# Nanobody mutations against an Azospirillum tail tube protein

The target is the tail tube GTA-gp10-like protein from Azospirillum.

Target sequence: MSNANPHRGEVALVLGGTSVALRPSYEAIVEWEERLGRGTTEILMRLGASAFRVAELAAIVGAAARAGGATMTDADAGRLIVADGQVEVIPVVAKLLKHALTGGKDPEPGEAGAAVTGESPSAA

Starting nanobody, numbered sequentially like the target: QVQLQESGGGLVEAGGSLRLSCLGSGLTSTLLLQGWFRQAPGKEREFVASIIVRTRSPNYADSVKGRFTISRDNAKNTVYLQMSSLKPEDTAVYYCAGVPLDSLGVWGQGTQVTVSS

The predicted pose of the binder on its target:
């Protein structure tokens, strides 16, 4: 079992009673985009439309879990998602996809409307 | 709660142009992502374009790339879809969509675009 590492944008998901670290690495993103035939922004927007199949969730979770150190196949992920219930998994996948878009960072509330001061322009 | 309202739909001849607008209200400053989907009769809702709010980085479906342009005016909380070289197969109800930071997503009510041949 791997603990999710926030510095890598990892998100924890409980599958079959075990916590799995989901990592939005370059390799995971390429894999789920190829599998779904869609870019990550489109995938995330489609989650809000409830137009997702369990196989699609399984592909995202499987790729991200392997990037996080698990040996889970997509089929294993899909079986556990069905057993645990898709409704519990969808919000975690949405968070994972958001981390993929932000480079692994949690966006702060109001960030788009407030100046970001977290820049470090110190002489480097 | 974020609300999205589309405008700018209508009837246009093939080869023509049309600009759709999507006005956001409520807490639109918490949006990560906005975009457009469309739905033709008897078909599933399909992706058209998206834009990341902070960076304005756009993404397009292959079927519209080179003909449609998505943009955003952050001061007006408005996203635009400039459509040119329109074809009859672009006929659809166009839906604005947004992904807030804290929730799955929101949809507008849709605006009809009809392209006559």
């Amino acid at each position: 079992m791997s603990n999710a590492n926030p510095h890598r944008g990892e998100v924890a998901l409980v599958l079959g009673g075990t916590s799995v670290a989901l990592r939005p690495s370059y390799e995971a993103i390429v894999e789920w985009e190829e599998r779904l035939g869609r870019g990550t922004t489109e995938i995330l927007m489609r989650l809000g439309a409830s137009a997702f199949r369990v196989a699609e969730l399984a592909a995202i979770v499987g790729a991200a879990a392997r990037a996080g150190g698990a040996t889970m196949t997509d089929a294993d992920a899909g079986r556990l998602i069905v057993a645990d219930g898709q409704v519990e998994v969808i919000p975690v996948v949405a968070k994972l996809l958001k981390h993929a878009l932000t480079g692994g960072k949690d966006p702060e509330p109001g960030e788009a409307g407030a100046a970001v001061t977290g820049e470090s322009p110190s002489a480097a | 709660q974020v609300q999205l309202q589309e405008s700018g739909g209508g009837l246009v001849e093939a080869g023509g142009s049309l600009r759709l607008s999507c006005l956001g209200s409520g807490l639109t400053s918490t949006l990560l992502l906005q975009g457009w989907f469309r739905q033709a009769p008897g078909k599933e809702r399909e992706f058209v374009a998206s834009i990341i709010v902070r960076t304005r980085s756009p993404n397009y479906a292959d079927s519209v790339k080179g003909r449609f342009t998505i943009s955003r005016d952050n001061a007006k909380n408005t996203v635009y879809l400039q459509m040119s070289s329109l074809k009859p197969e672009d006929t659809a109800v166009y839906y604005c969509a947004g992904v807030p930071l804290d929730s799955l997503g929101v949809w507008g009510q849709g605006t009809q675009v009809t392209v006559s041949s």

Every structure and effect described here comes from computational prediction rather than measurement.

## 1. Leu33His

Binder Leu33, in CDR1, rests against target Thr41 and Met45. Leu33His is predicted to weaken binding, so the parent sequence stays. Histidine meets target Met45 and Leu101, while binder Ser50 loses its hydrogen bond to target Thr41. A new salt bridge from binder Glu44 to target Arg53 does not compensate. A polar ring probably suits this greasy patch less well than leucine.

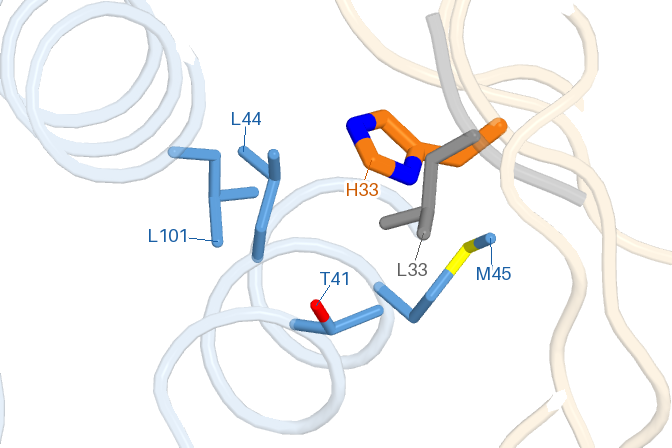
Leu33His beside target Thr41, Leu44, Met45 and Leu101, with the old side chain gray, the new one orange and target residues blue. These views use one predicted model apiece and draw its polar contacts as dashes; only those that persist from model to model count as bonds in the text.

## 2. Gly35Asn and Arg54Ile

Binder Gly35 in CDR1 grazes target Met45, and Arg54 in CDR2 has no regular partner. This mutant's predicted binding is far weaker than that of the parent sequence, and it is dropped. The complex is too uncertain to read contacts from. Asparagine may crowd the space beside Met45, but the two mutations cannot be separated here.

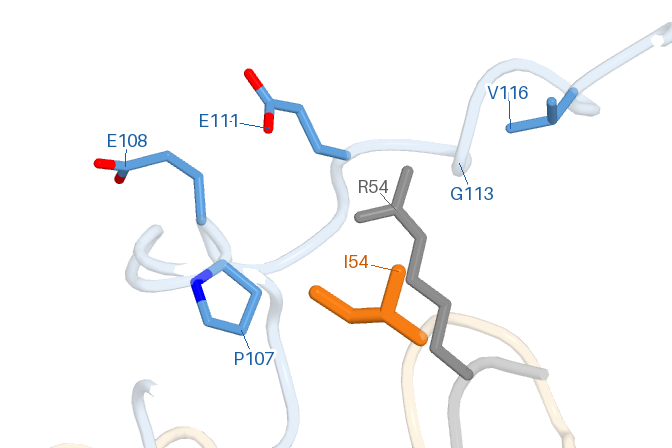
Arg54Ile with target Pro107, Glu108, Glu111, Gly113 and Val116.

## 3. Ile52Pro

Binder Ile52 in CDR2 leans on target Thr41. The binder bearing Ile52Pro is expected to engage the target less tightly than the parent sequence does, so isoleucine stays. Proline only brushes Thr41, and the nanobody sits differently. Its shorter reach and constrained backbone could both contribute.

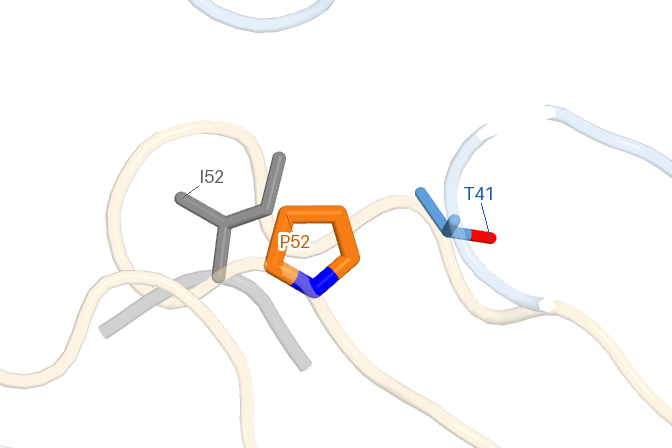
Ile52Pro beside target Thr41.

## 4. Leu33Phe and Leu104Ile

Binder Leu33 covers target Thr41 and Met45, while Leu104 in CDR3 touches target Ile90. Together the mutations weaken predicted binding, and neither is kept. Phe33 meets target Leu44 and Leu101 instead, and Ile104 adds target Gly48. The binder moves, losing the hydrogen bond from its Ser50 to target Thr41. Like histidine, phenylalanine gives up Thr41, which suggests that rings fit poorly at 33, though Ile104 may share the blame.

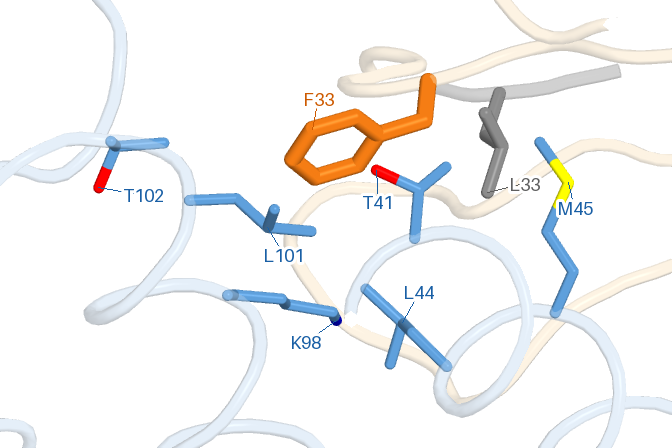
Leu33Phe among target Thr41, Leu44, Met45, Lys98, Leu101 and Thr102.

## 5. Ser29Tyr and Leu32Glu

In the binder's CDR1, Ser29 makes no consistent contact and Leu32 lies against target Lys98. Modelled binding is weaker than that of the parent sequence, which is retained. Tyr29 reaches target Gly113, but Glu32 only skims target Lys98, Thr102 and Pro107, and the binder is displaced. Glutamate next to lysine sounds attractive, yet no salt bridge appears. Leucine's nonpolar contact may be worth more, although tyrosine's effect is not isolated.

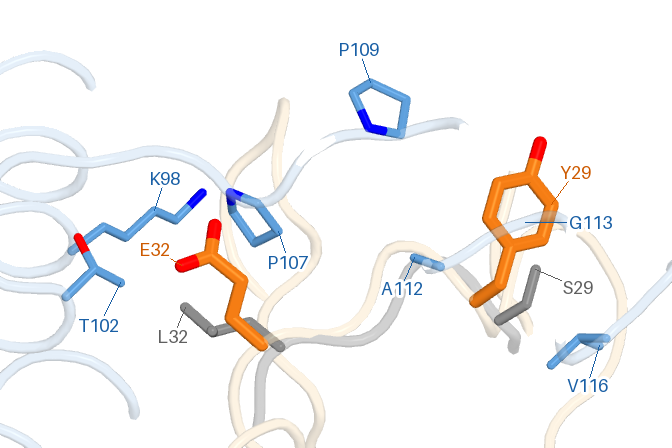
Leu32Glu and Ser29Tyr, with target residues including Lys98, Thr102, Pro107 and Gly113.

## 6. Gly105Met

Binder Gly105 in CDR3 has no lasting contact with the target. The binder bearing Gly105Met is predicted to engage the target more tightly, and it becomes the parent sequence. Methionine settles against target Met45 and Gly48, plausibly filling space that glycine leaves empty.

The nanobody also repositions: its Phe37 gains target Ala49, and its Phe47 and Ser50 gain target Met45. That apparently outweighs losing the contacts of binder Val99 with Met45 and binder Leu104 with target Ile90. Ser50's hydrogen bond to target Thr41 goes too, so that bond looks dispensable.

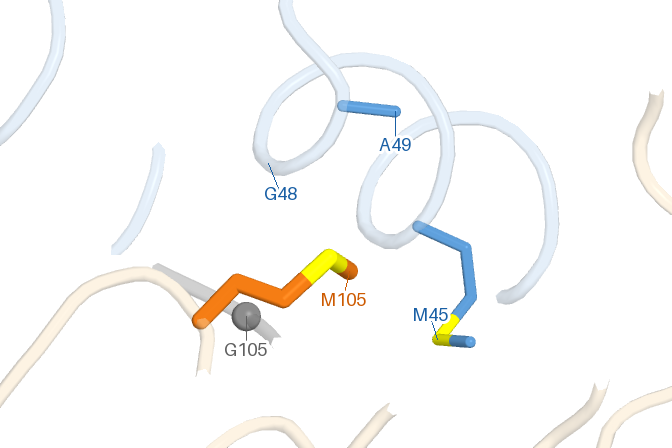
Gly105Met against target Met45, Gly48 and Ala49.

## 7. Arg54Lys and Leu101Trp

Binder Arg54 has no regular partner, while binder Leu101 in CDR3 makes a backbone hydrogen bond to target Lys98. The pair improves predicted binding, and both mutations enter the parent sequence. Trp101 keeps the bond and lays its large ring against target Thr102 and Pro107. Lys54 remains unengaged, making tryptophan the likelier contributor, though this mutant alone cannot establish that.

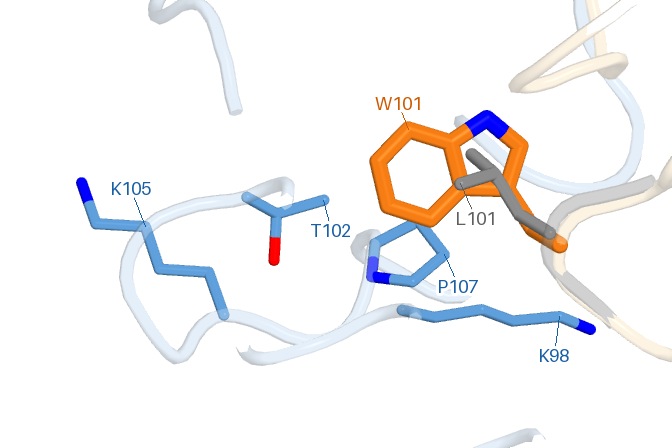
Leu101Trp near target Lys98, Thr102, Lys105 and Pro107, with the old binder superimposed on the new pose.

## 8. Thr28Val

Binder Thr28 in CDR1 makes no steady contact. Computed binding for Thr28Val is on par with that of the parent sequence, which stays unchanged. Valine finds no partner either, so exchanging a hydroxyl for a methyl here probably goes unnoticed by the target.

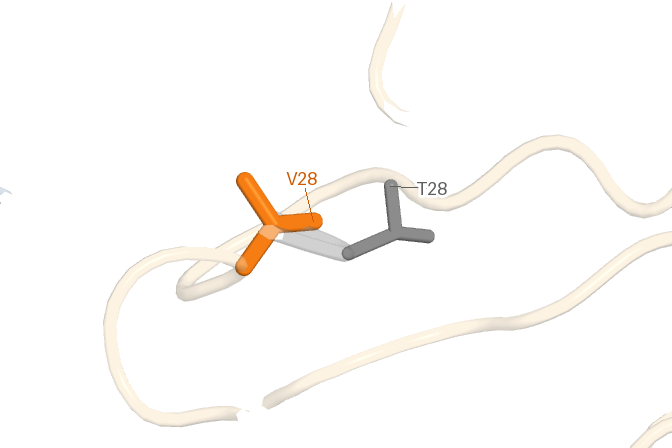
Thr28Val, with no target residue near enough to draw.

## 9. Thr30Lys and Ala97Leu

Binder Thr30 in CDR1 touches target Ala112, and Ala97 at the base of CDR3 grazes target Met45. The binder bearing both mutations is expected to hold the target less tightly, and it is set aside. Lys30 keeps Ala112, and Leu97 presses on Met45. However, binder Met105 loses Met45 and binder Leu104 loses target Gly48. The larger residue at 97 may be competing with its neighbours for space, though a cost from lysine remains possible.

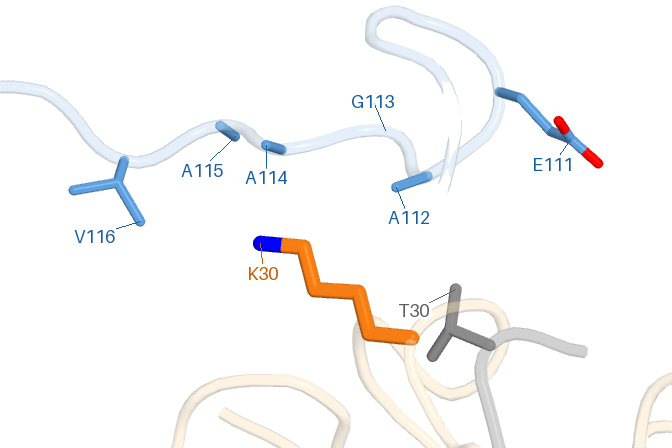
Thr30Lys beside the target stretch from Glu111 to Val116.

## 10. Lys54Arg

Binder Lys54 has no regular partner on the target. Restoring arginine has essentially no effect on predicted binding, and the parent sequence keeps lysine. Arginine is equally unengaged. Since this undoes half of mutant 7 at no evident cost, Leu101Trp probably supplied that gain.

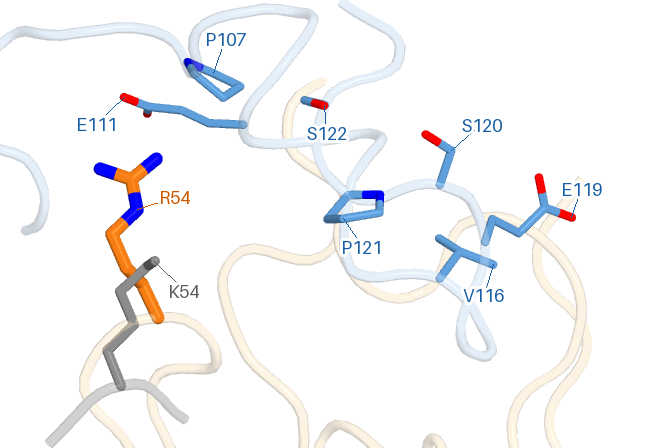
Lys54Arg with target residues including Pro107, Glu111, Val116 and Glu119.

## 11. Thr30Ala and Gly35Asn

Binder Thr30 contacts target Ala112, while Gly35 lies just within reach of target Met45. Predicted binding is far weaker than that of the parent sequence, so both mutations are discarded. No reliable arrangement of the complex emerges. Gly35Asn is shared with mutant 2, which fails similarly, making it the main suspect even though it is not tested alone. There may be no room for its side chain, either against Met45 or beneath the binder's own loops.

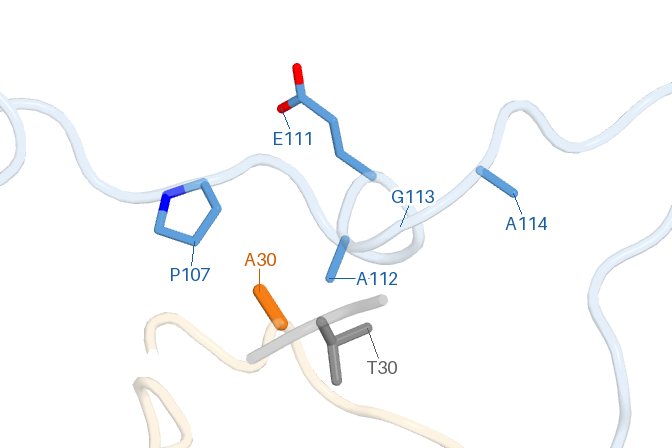
Thr30Ala near target Pro107, Glu111, Ala112, Gly113 and Ala114.

## 12. Gln34Val

Binder Gln34 in CDR1 has only a glancing contact with target Met45. The binder bearing Gln34Val is modelled to engage the target about as tightly as the parent sequence does, and it is not adopted. Valine brushes target Met45 and Val116, and binder Asn77 also picks up Val116. These peripheral contacts seem to add little.

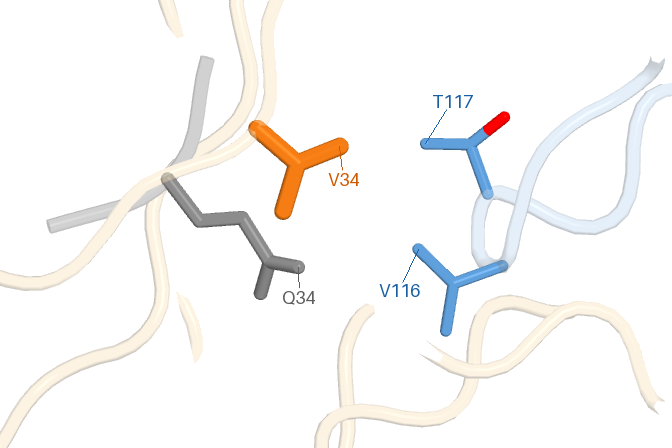
Gln34Val near target Val116 and Thr117.

## 13. Pro100Trp

Binder Pro100 in CDR3 hydrogen-bonds through its backbone to target Lys98. Pro100Trp weakens predicted binding, so proline stays. The bond survives, but tryptophan gains no contact of its own, and binder Phe47 and Ser50 both lose target Met45. Proline may hold CDR3 in a shape that seats the rest of the binding face.

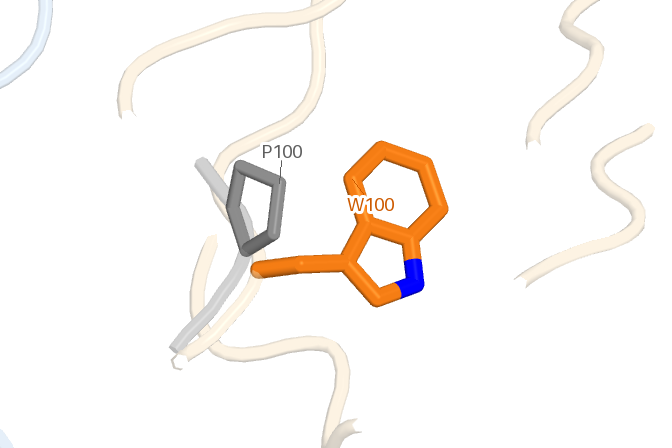
Pro100Trp, with the old binder superimposed on the new pose and no target residue near enough to draw.

## 14. Leu32Val and Ser103Thr

Binder Leu32 now touches target Lys98 and Leu101, and Ser103 in CDR3 makes a backbone hydrogen bond to Lys98. Computed binding is level with that of the parent sequence, which is retained. Val32 loses target Leu101 but keeps Lys98, and Thr103 preserves the bond. Both conservative mutations appear to leave the important interactions intact.

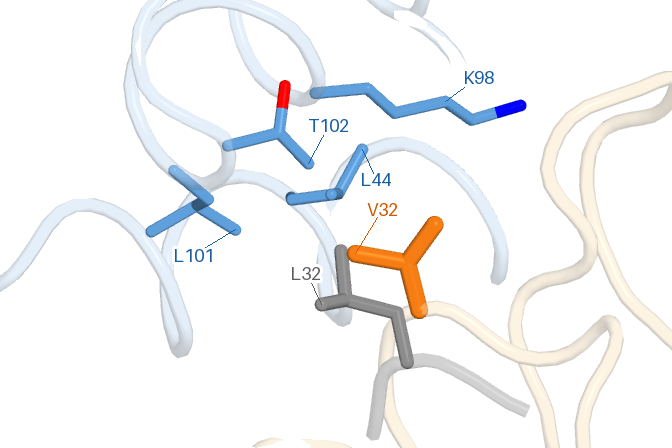
Leu32Val beside target Leu44, Lys98, Leu101 and Thr102.

## 15. Ser50Val and Ser103Glu

Binder Ser50 in CDR2 sits against target Met45, and Ser103 bonds through its backbone to target Lys98. The binder bearing this pair is predicted to engage the target more tightly, and it becomes the parent sequence. Val50 contacts target Thr41 as well as Met45, a sensible use of nonpolar surface where serine's hydrogen bond is already gone. Glu103 keeps the backbone bond and might offer favorable charge near Lys98, although no salt bridge is seen. Either mutation could be responsible.

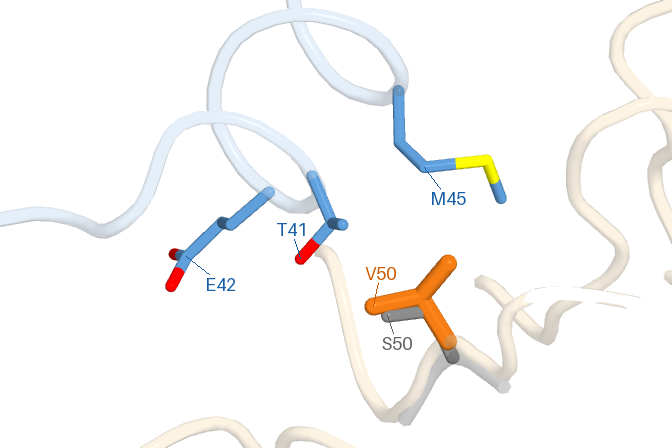
Ser50Val beside target Thr41, Glu42 and Met45.

## 16. Trp101Leu and Asp102Asn

Binder Trp101 lies against target Lys98 and Pro107 and makes a backbone bond to Lys98, which neighbouring Asp102 only grazes. The pair leaves predicted binding about unchanged and is not carried forward. Binder Leu101 keeps the bond and the Pro107 contact, while Asn102 brushes target Lys98, Pro107, Glu108 and Pro109. Asparagine may offset the loss of the ring, or tryptophan may matter less in this background. The contacts do not settle which.

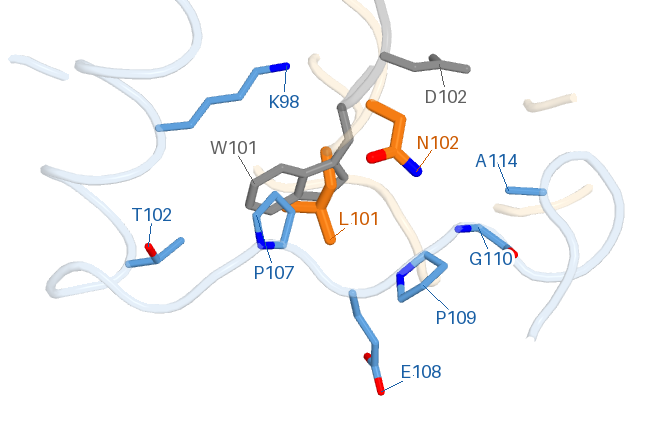
Trp101Leu and Asp102Asn, with target residues including Lys98, Thr102, Pro107, Glu108 and Pro109.

## 17. Asn59Asp

Binder Asn59 in CDR2 lightly touches target Thr41 and Glu42. Modelled binding for Asn59Asp matches that of the parent sequence, so asparagine stays. Aspartate places a negative charge close to Glu42 without an evident penalty, perhaps because water screens the repulsion at the edge of the interface.

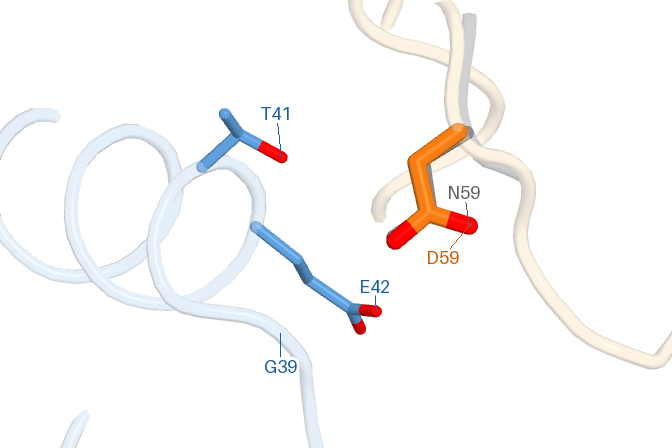
Asn59Asp near target Gly39, Thr41 and Glu42.

## 18. Asp102Pro and Leu104Phe

Binder Asp102 skims target Lys98, and Leu104 rests on target Gly48. The binder bearing both mutations is expected to engage the target less tightly, and the parent sequence stands. Phe104 spreads across target Leu47, Gly48, Ile90 and Ala94, and Pro102 gains a backbone bond to Lys98. However, binder Trp101 loses its own bond to Lys98, and binder Leu32 loses target Leu101. Proline's rigidity or phenylalanine's bulk may distort CDR3 enough to outweigh the added contacts.

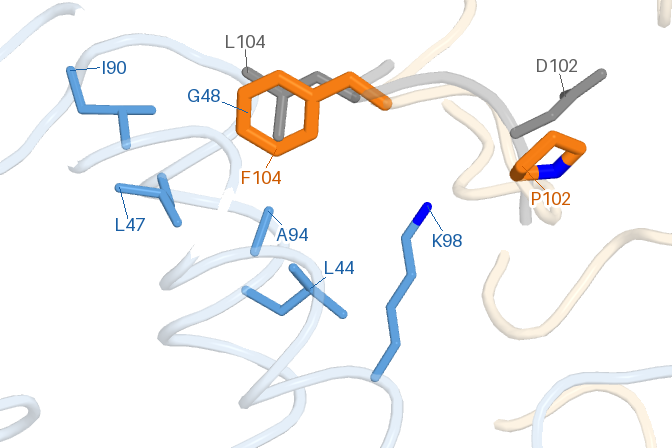
Leu104Phe and Asp102Pro among target Leu44, Leu47, Gly48, Ile90, Ala94 and Lys98.

## The final design

The best design is mutant 15, which carries Ser50Val, Arg54Lys, Leu101Trp, Ser103Glu and Gly105Met. Its interface is confidently modelled, and its predicted binding is far stronger than that of the starting nanobody.

Final sequence: QVQLQESGGGLVEAGGSLRLSCLGSGLTSTLLLQGWFRQAPGKEREFVAVIIVKTRSPNYADSVKGRFTISRDNAKNTVYLQMSSLKPEDTAVYYCAGVPWDELMVWGQGTQVTVSS

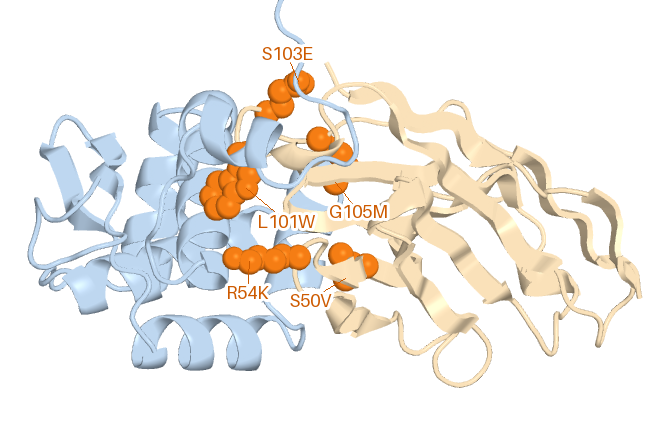
The whole final complex, with the target pale blue, the binder pale orange and the side chains that differ from the start as orange spheres.

## What this target wants from a binder

The predictions favor nonpolar coverage of the target's helical surface from Thr41 to Ala49, centred on Met45. On the binder, that means leucine at 33, isoleucine at 52, valine at 99 and leucine at 104, supported by framework Phe37, Phe47 and Trp107. Methionine at 105 is the clearest single gain, and valine at 50 arrives as part of a favorable pair.

The other anchor is target Lys98, held by the backbone of binder residues 100, 101 and 103. The predictions favor proline at 100, a large hydrophobic residue at 101 beside target Pro107, and leucine or valine at 32. Position 103 accepts serine, threonine or glutamate, with glutamate in the best design. Binder positions 28, 34, 54 and 59 are indifferent to the single mutations tried.

Above all, the predictions favor keeping glycine at binder position 35. They also argue against rings at 33, proline at 52 and tryptophan at 100. With less certainty, because these come from paired mutations, they discourage glutamate at 32, extra bulk at 97, and proline at 102 together with phenylalanine at 104. A new contact appears to be worth little if it unsettles the hold on target Met45 or Lys98.